# A nanobody against a loop-rich site on a Runella protein

How does a binder grip a surface made mostly of loops? This site, on an immunity protein 35 domain-containing protein from Runella, mixes exposed backbone with charged and greasy side chains. Covering it displaces water, and buried polar groups then need new partners.

Here is the target: MLIAVCQTYCVGQKKQQKLSKNKMVDYYQARTIALEKMATFSPAIDVVLWEEQTITKPYGWIFMFTTEKYIETRNPNDTRPGTPAIIVEYQTGLATETPSSVPLETFLKEFEKKFQPKY

And here is our starting nanobody: QVQLQESGGGLVQPGGSLRLSCAASGFTIGSTYMSWVRQAPGEGREWVSSISAGTGKKYYADSVKGRFTIARDNVKNTLYLLMDSLKSDDTAVYYCARRYYQGGMVIYDYWGQGTQVTVSS

Backbone model:
């Protein structure tokens, strides 16, 4: 059971989950977490997991999403602007949505600092 | 530094053929997602075709399917667009571009200067 603490970002709607220790997740659990996170968007985003674009990192996975039509056509007009990626950390199951307004690589440079040793 | 340089455009009659080339430098063309994009006078840019990194899966806009073929030569680090059965609607400046996907959008981070294709009787 994963307990999420919502104290810093809770925007009015989600119950704070019971405080508990976060626990390690495997790929399939992380994938489910990412799908659930995407499903909480308002308004709903009509996208699917883009499995072939999942990025594996030492700390977890970056799950990519897009429309079914874009997967088939790769036509830029078939995308859905504003679609984030979802990062899931393997040690905790913590899910982070990426900002759609900056390149992923740029966001990751800042995000990944928390995994670096402090010197 | 990344550079892309298109060539091979020209004037051709309807039904004719052309081969466009895009010489790339500063990166390995087979390791990135490459596209052809065109722009007719007074129009926005229109995606034409792409080839994926690695295995080279090919994608085409509906308006060019069956008439255009994208290809790349990893040894020459060059992208091609083979255009057959050209129509007046194909008249445009054709650009080679490198692309990636970000935030639900296709982003073209490098472009060539373009090569003019004119289909006129």
């Amino acid at each position: 059971m994963l307990i999420a603490v919502c104290q810093t970002y809770c925007v009015g709607q989600k119950k704070q989950q019971k405080l508990s220790k976060n626990k390690m997740v495997d790929y399939y659990q992380a994938r489910t977490i990412a799908l659930e996170k995407m499903a909480t968007f308002s308004p709903a985003i009509d996208v699917v997991l883009w499995e072939e674009q999942t990025i594996t990192k030492p700390y977890g996975w970056i799950f990519m999403f897009t429309t079914e039509k874009y997967i088939e056509t790769r036509n830029p007009n078939d995308t859905r602007p504003g679609t984030p990626a979802i990062i899931v950390e393997y040690q905790t199951g913590l899910a982070t949505e990426t900002p759609s307004s900056v390149p992923l690589e740029t966001f990751l440079k800042e995000f990944e600092k928390k995994f670096q040793p402090k010197y | 530094q990344v550079q892309l340089q298109e060539s091979g455009g020209g004037l051709v009659q309807p039904g004719g053929s052309l081969r466009l080339s895009c010489a790339a430098s500063g990166f390995t063309i087979g390791s990135t997602y490459m596209s052809w994009v065109r722009q007719a006078p007074g129009e926005g840019r229109e995606w034409v075709s792409s080839i994926s990194a690695g295995t080279g899966k090919k994608y085409y806009a509906d308006s060019v399917k069956g008439r255009f073929t994208i290809a790349r030569d990893n040894v020459k680090n060059t992208l091609y667009l083979l255009m057959d059965s050209l129509k007046s609607d194909d008249t445009a400046v054709y650009y080679c571009a490198r692309r990636y996907y970000q935030g639900g959008m296709v982003i073209y981070d490098y472009w060539g200067q373009g090569t003019q294709v004119t289909v006129s009787s």

Every structure and outcome here is computed, not measured. Numbering runs sequentially along each chain, without an antibody scheme, and residues are the binder's unless assigned to the target. Each design builds on the best so far, the incumbent, and only an improvement replaces it.

## CDR1 and the approach to CDR3

We begin with tyrosine 33 to glutamate and tyrosine 100 to lysine. Tyr33, in CDR1, rests against target Arg74 and hydrogen-bonds to it; Tyr100, in CDR3, has no lasting partner. This design is predicted to bind more avidly than the start, and becomes the incumbent. Glu33 forms a salt bridge with target Arg74, and Lys100 with target Glu105. Matching charges probably help, though this design cannot separate the edits.

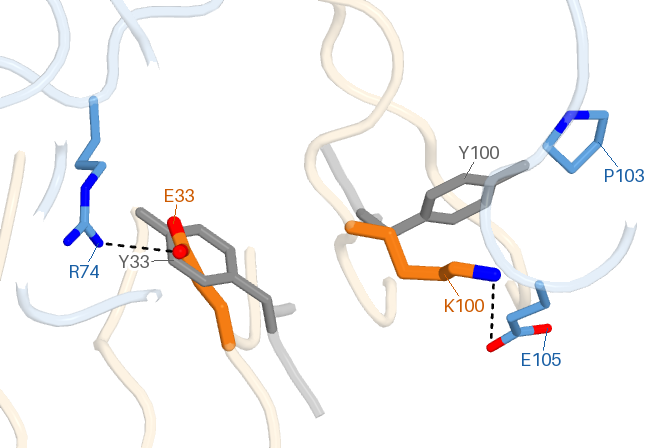
Tyrosine 33 to glutamate and tyrosine 100 to lysine, with old side chains gray, new ones orange, and target Arg74, Pro103 and Glu105 blue. Throughout, dashed lines are the polar contacts of just the one model drawn; the text counts only contacts that most of the models share.

Next come lysine 100 to aspartate and glutamine 102 to threonine. Lys100 pairs with target Glu105, while Gln102 touches target Pro103 and bonds to the backbone of target Leu104. After these edits, predicted affinity is about the same, so neither stays. Threonine keeps glutamine's contacts, while the salt bridge disappears, suggesting it contributes little.

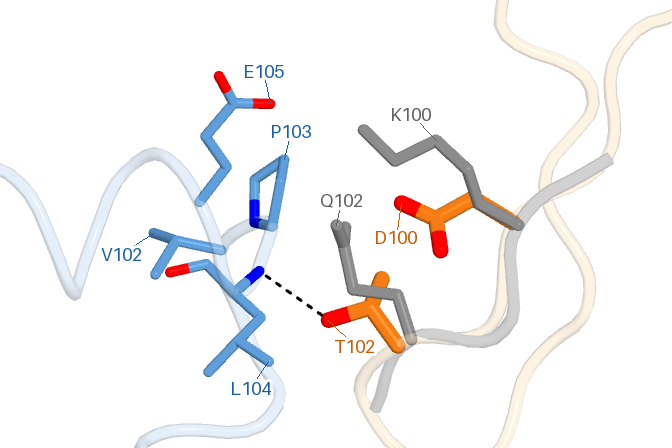
Glutamine 102 to threonine and lysine 100 to aspartate, near target Pro103, Leu104 and Glu105.

Now take glycine 103 to methionine. Gly103 bonds backbone to backbone with target Gly82. The edit's computed effect is to leave binding roughly as it is, and the incumbent stands. Met103 keeps that bond, adds bonding to target Thr83, and lies against target Thr98, Pro99, Ser100 and Leu104. Perhaps immobilizing a flexible side chain cancels the gain.

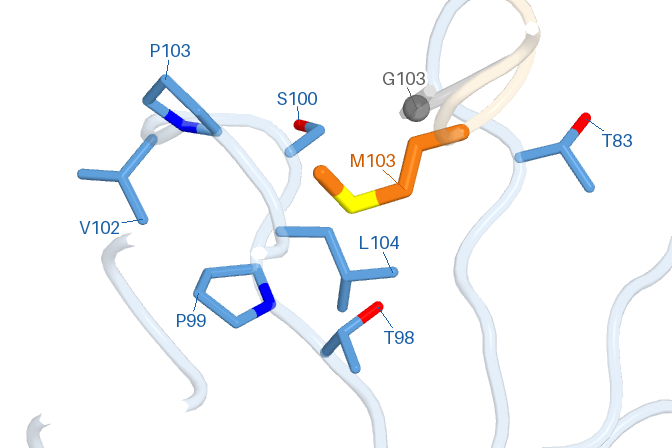
Glycine 103 to methionine, beside target Thr98, Pro99, Ser100 and Leu104.

Consider threonine 32 to tyrosine, serine 52 to isoleucine and glycine 103 to asparagine. Thr32 has no regular contact, Ser52 in CDR2 grazes target Arg74, and Gly103 bonds to target Gly82. This design's affinity is estimated to be higher than the incumbent's, so all three edits carry forward. Asn103 keeps the backbone bond and adds hydrogen bonds to the target backbone at Ser100 and Val102. The other edited positions gain no contacts, making the amide a plausible, unproven cause.

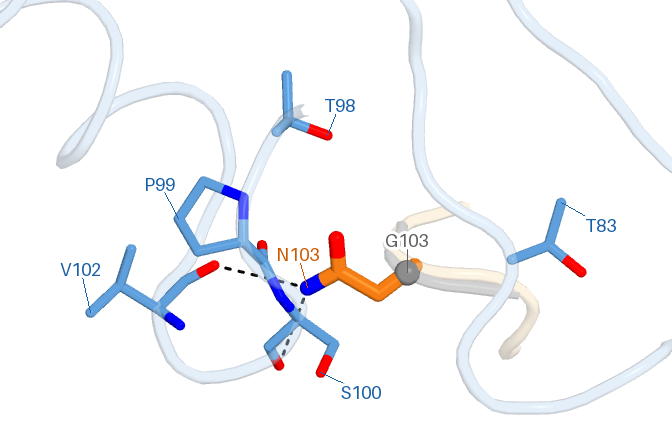
Glycine 103 to asparagine, near target Thr98, Ser100 and Val102.

## The CDR3 tip and the CDR2 flank

We turn to tyrosine 101 to tryptophan, asparagine 103 to glycine and glycine 104 to aspartate. Tyr101 nestles among target Trp50, Met64, Thr66 and Tyr70; Asn103 holds the target backbone; Gly104's backbone bonds to target Thr79. The prediction, in summary: a large setback. Trp101 moves toward target Pro84 and Ala85, Asp104 meets target Thr66, and the amide's bonds vanish. The larger residues may not fit the original arrangement.

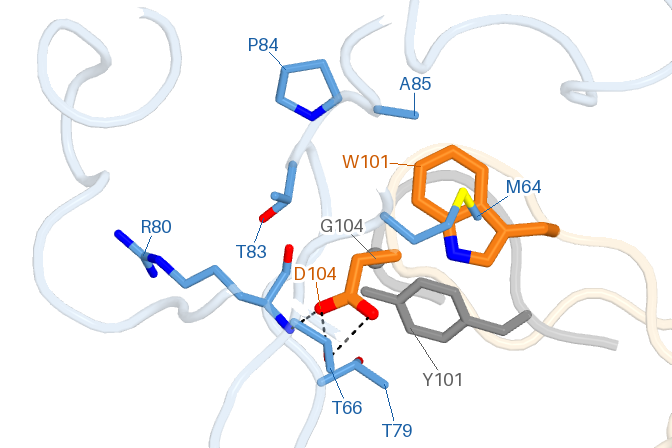
Tyrosine 101 to tryptophan and glycine 104 to aspartate, among target Met64, Thr66, Thr79 and Pro84.

What about tyrosine 59 to arginine, glutamine 102 to tyrosine and glycine 104 to proline? Tyr59, in CDR2, covers target Glu72, Thr73 and Arg74; Gln102 now meets target Pro103 and Glu105; Gly104 bonds to target Thr79. This binder is expected to bind far less avidly than the incumbent. No reliable complex emerges, so contacts cannot explain why, although proline restricts the backbone and lacks its hydrogen-bond donor.

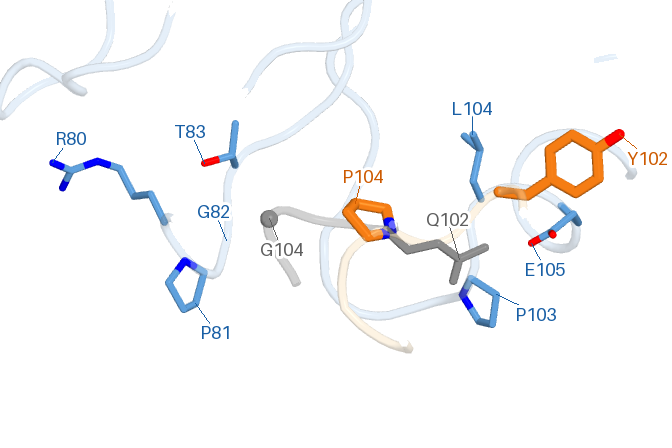
Glutamine 102 to tyrosine and glycine 104 to proline, overlaid on the earlier pose near target Gly82, Pro103 and Glu105.

Another design combines isoleucine 52 to tyrosine, asparagine 103 to proline and glycine 104 to aspartate. Ile52 skims target Arg74, Asn103 bonds to target Gly82, Ser100 and Val102, and Gly104 to target Thr79. After these edits, modelled affinity is much lower. Tyr52 bonds to target Arg74, but the binder shifts, and Tyr101 loses target Trp50. A reshaped CDR3 tip is the likely trouble.

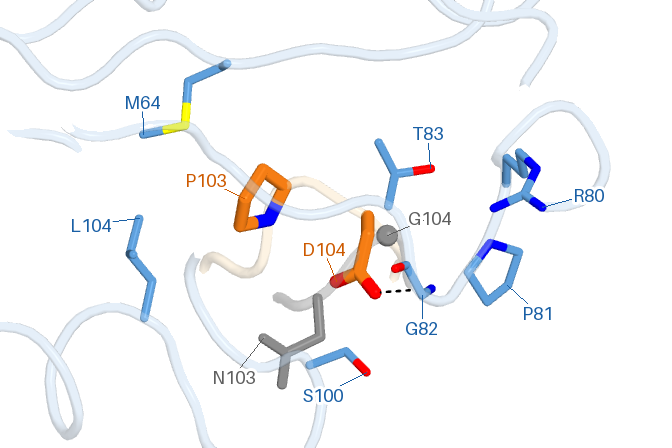
Asparagine 103 to proline and glycine 104 to aspartate, with the old binder overlaid on the new pose near target Met64, Pro81 and Gly82.

Now we have tyrosine 59 to asparagine alone, replacing the ring over target Glu72, Thr73 and Arg74. Its predicted effect is to weaken binding. Asn59 bonds to the target backbone at Glu72 and Thr73 and still touches target Arg74, but those bonds apparently cannot replace a broad aromatic surface.

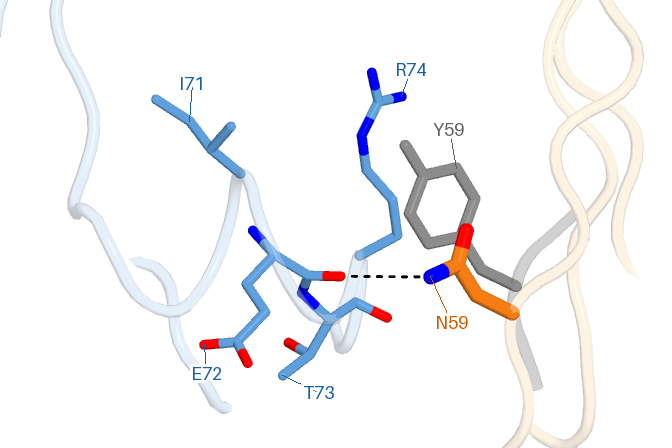
Tyrosine 59 to asparagine, against target Glu72, Thr73 and Arg74.

## The charged contacts and their neighbors

Take glutamate 33 to glutamine with tyrosine 101 to leucine. Glu33 pairs with target Arg74; Tyr101, besides its packing, hydrogen-bonds to target Thr66 and the backbone of target Phe65. The computed verdict: a major setback. The binder cannot be placed with confidence. Losing the charge, the ring or its hydroxyl could each matter.

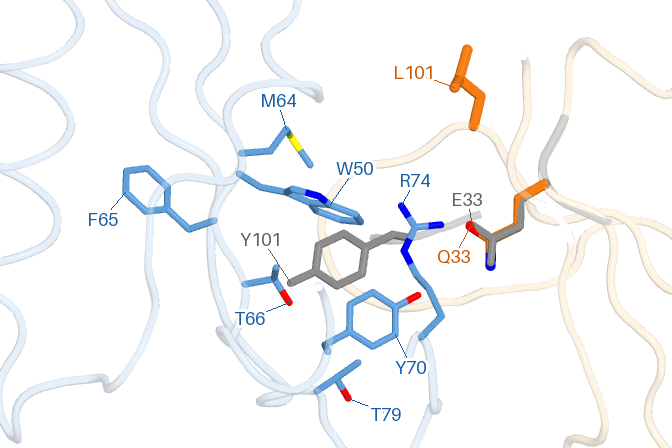
Tyrosine 101 to leucine and glutamate 33 to glutamine, overlaid on the earlier pose near target Trp50, Thr66 and Arg74.

Glutamate 33 to glutamine appears again, with glutamine 102 to tryptophan. Glu33 engages target Arg74, and Gln102 target Pro103 and Glu105. This design is predicted to bind much less avidly than the incumbent. With no trustworthy structure, we cannot distinguish the cost of lost charge from that of added bulk.

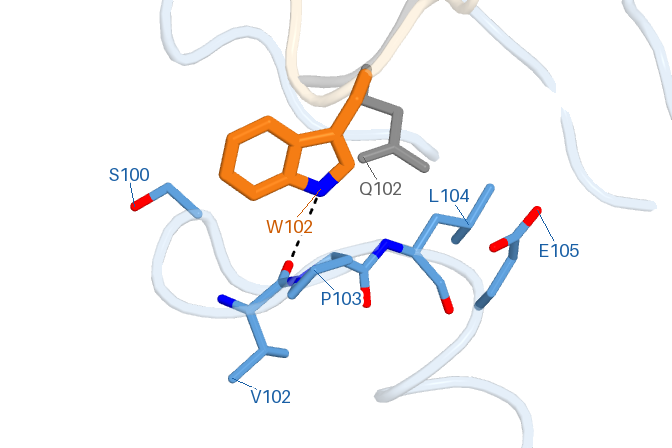
Glutamine 102 to tryptophan, near target Pro103, Leu104 and Glu105.

Next is glycine 104 to phenylalanine, where the backbone bonds to target Thr79. After this edit, computed affinity is far lower. Phe104 gives up that bond and leans on target Ser100; Tyr101 loses its packing against target Thr66, and Asn103 its bonds to target Gly82 and Ser100. One bulky side chain seems to dislodge its neighbors.

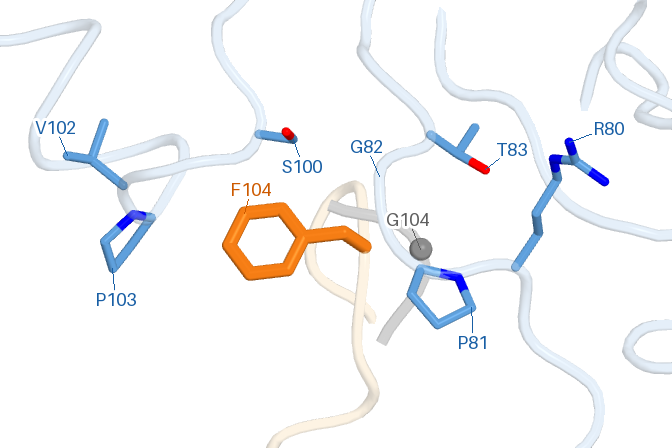
Glycine 104 to phenylalanine, near target Gly82, Thr83 and Ser100.

Then comes lysine 100 to tyrosine, replacing the partner of target Glu105 with the starting residue. Its predicted effect is to strengthen binding, giving us a new incumbent. Tyr100 makes no persistent contact, but Tyr101 gains target Thr79, Gln102 trades target Glu105 for target Leu104, and Asn103 loses its bonds to target Ser100 and Val102. These contacts offer no clear explanation; perhaps tyrosine supports the loop's shape.

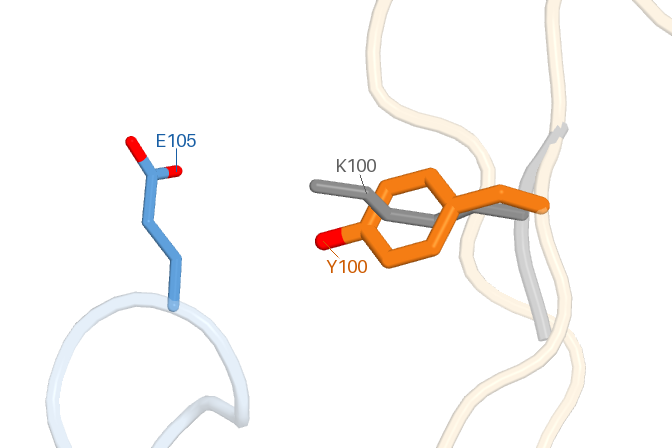
Lysine 100 to tyrosine, with target Glu105.

## CDR3 from base to tip

Consider tyrosine 59 to valine, arginine 99 to tyrosine and glutamine 102 to leucine. Tyr59 covers target Glu72 through Arg74, Arg99 bonds to target Tyr70 and the backbone of target Arg74, and Gln102 to the backbone of target Leu104. These edits are expected to weaken binding sharply. Val59 loses target Glu72, Tyr99 merely brushes arginine's former partners, and Leu102 packs without bonding. The losses probably add up.

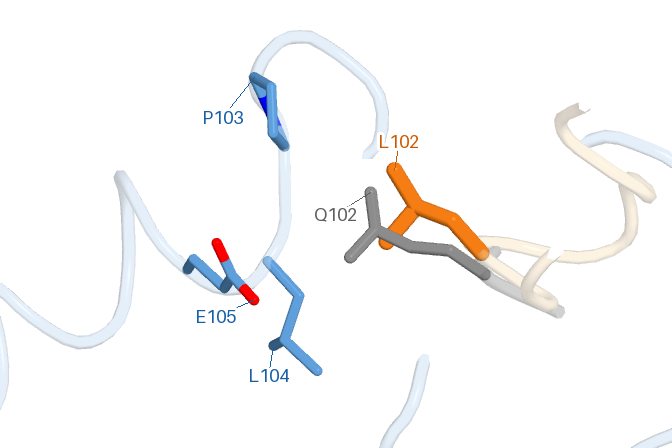
Glutamine 102 to leucine, beside target Pro103, Leu104 and Glu105.

Now try glutamine 102 to tyrosine, glycine 104 to methionine and tyrosine 108 to isoleucine. Gln102 rests on target Pro103 and Leu104, Gly104 bonds to target Thr79, and Tyr108 grazes target Pro76. Affinity is estimated to be far below the incumbent's. No dependable arrangement emerges; replacing Gly104 is a suspect, given the phenylalanine result.

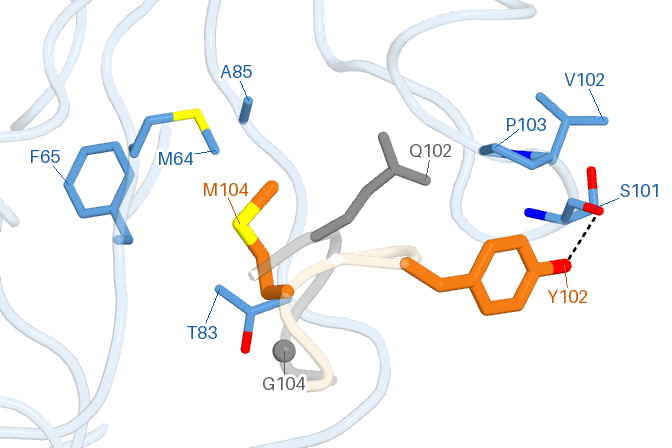
Glycine 104 to methionine and glutamine 102 to tyrosine, with target Met64, Thr83 and Pro103.

What of tyrosine 101 to arginine with tyrosine 108 to valine? Tyr101 sits among target Trp50, Met64, Thr66, Tyr70 and Thr79, while Tyr108 skims target Pro76. The prediction, in short: a severe setback. The binder's placement is uncertain, but a flexible, charged side chain plausibly suits this largely nonpolar pocket poorly.

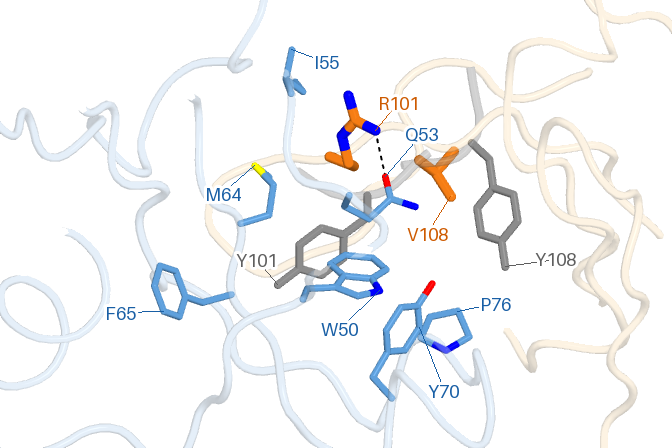
Tyrosine 101 to arginine and tyrosine 108 to valine, with target Trp50, Met64, Tyr70 and Pro76.

Here are isoleucine 52 to glutamine, arginine 99 to isoleucine and tyrosine 101 to asparagine. Ile52 brushes target Arg74, Arg99 bonds to target Tyr70 and Arg74, and Tyr101 occupies its pocket. This binder is expected to bind far less avidly than the incumbent. Gln52 bonds to target Glu52, but Ile99 holds nothing, and Asn101 reaches only target Trp50 and Tyr70. The shorter CDR3 side chains probably leave this region underfilled.

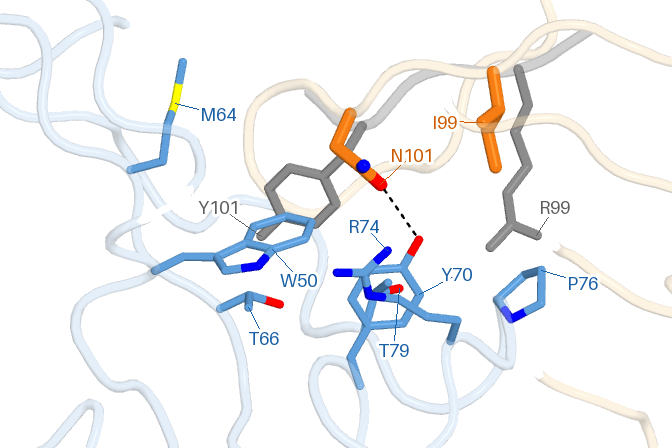
Tyrosine 101 to asparagine and arginine 99 to isoleucine, among target Trp50, Tyr70 and Arg74.

Now take glycine 104 to glutamate, again at the backbone contact with target Thr79. After this edit, predicted affinity is much lower. There is no convincing complex to inspect, but the loop may need glycine's small size or its unusual backbone freedom.

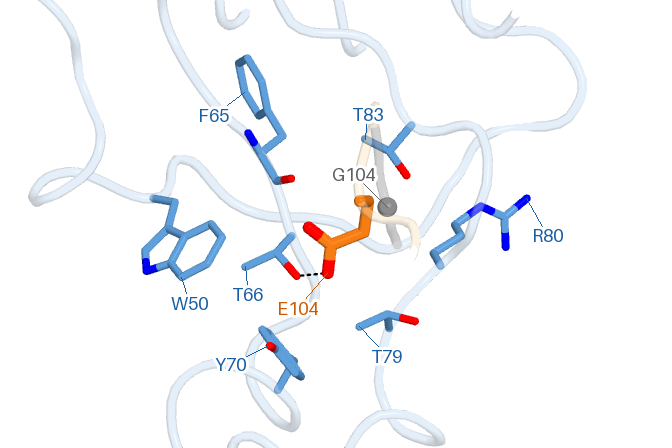
Glycine 104 to glutamate, near target Thr66, Thr79 and Arg80.

## The whole interface

The best design overall is the incumbent formed by lysine 100 to tyrosine: QVQLQESGGGLVQPGGSLRLSCAASGFTIGSYEMSWVRQAPGEGREWVSSIIAGTGKKYYADSVKGRFTIARDNVKNTLYLLMDSLKSDDTAVYYCARRYYQNGMVIYDYWGQGTQVTVSS

It differs from the start at Tyr32, Glu33, Ile52 and Asn103, and is predicted to bind far better, with a confidently modelled interface.

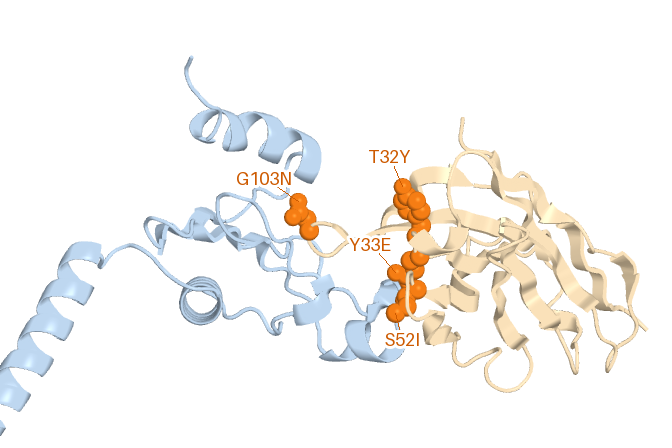
The final complex, with the target pale blue, the binder pale orange, and side chains that differ from the start as orange spheres.

So what does this target want? Around target Arg74, the predictions favor a negative charge at binder position 33, an aromatic ring at 59 and a hydrogen-bonding arginine at 99. At 101 they favor tyrosine, its ring packed and its hydroxyl able to bond, although 33, 99 and 101 change only alongside other edits. Trp47, Met105 and Val106, never varied, add packing around target Pro76 and Pro81.

Elsewhere in CDR3, the predictions favor tyrosine over lysine at 100, a modest polar residue at 102, and asparagine at 103, which in the final model bonds to target Gly82, Thr98 and Pro99. They argue against trading the interface tyrosines for smaller residues, and against assuming that an extra contact or salt bridge must help. Most consistently, they favor leaving glycine at 104, where every replacement tried belongs to a design predicted to bind far worse.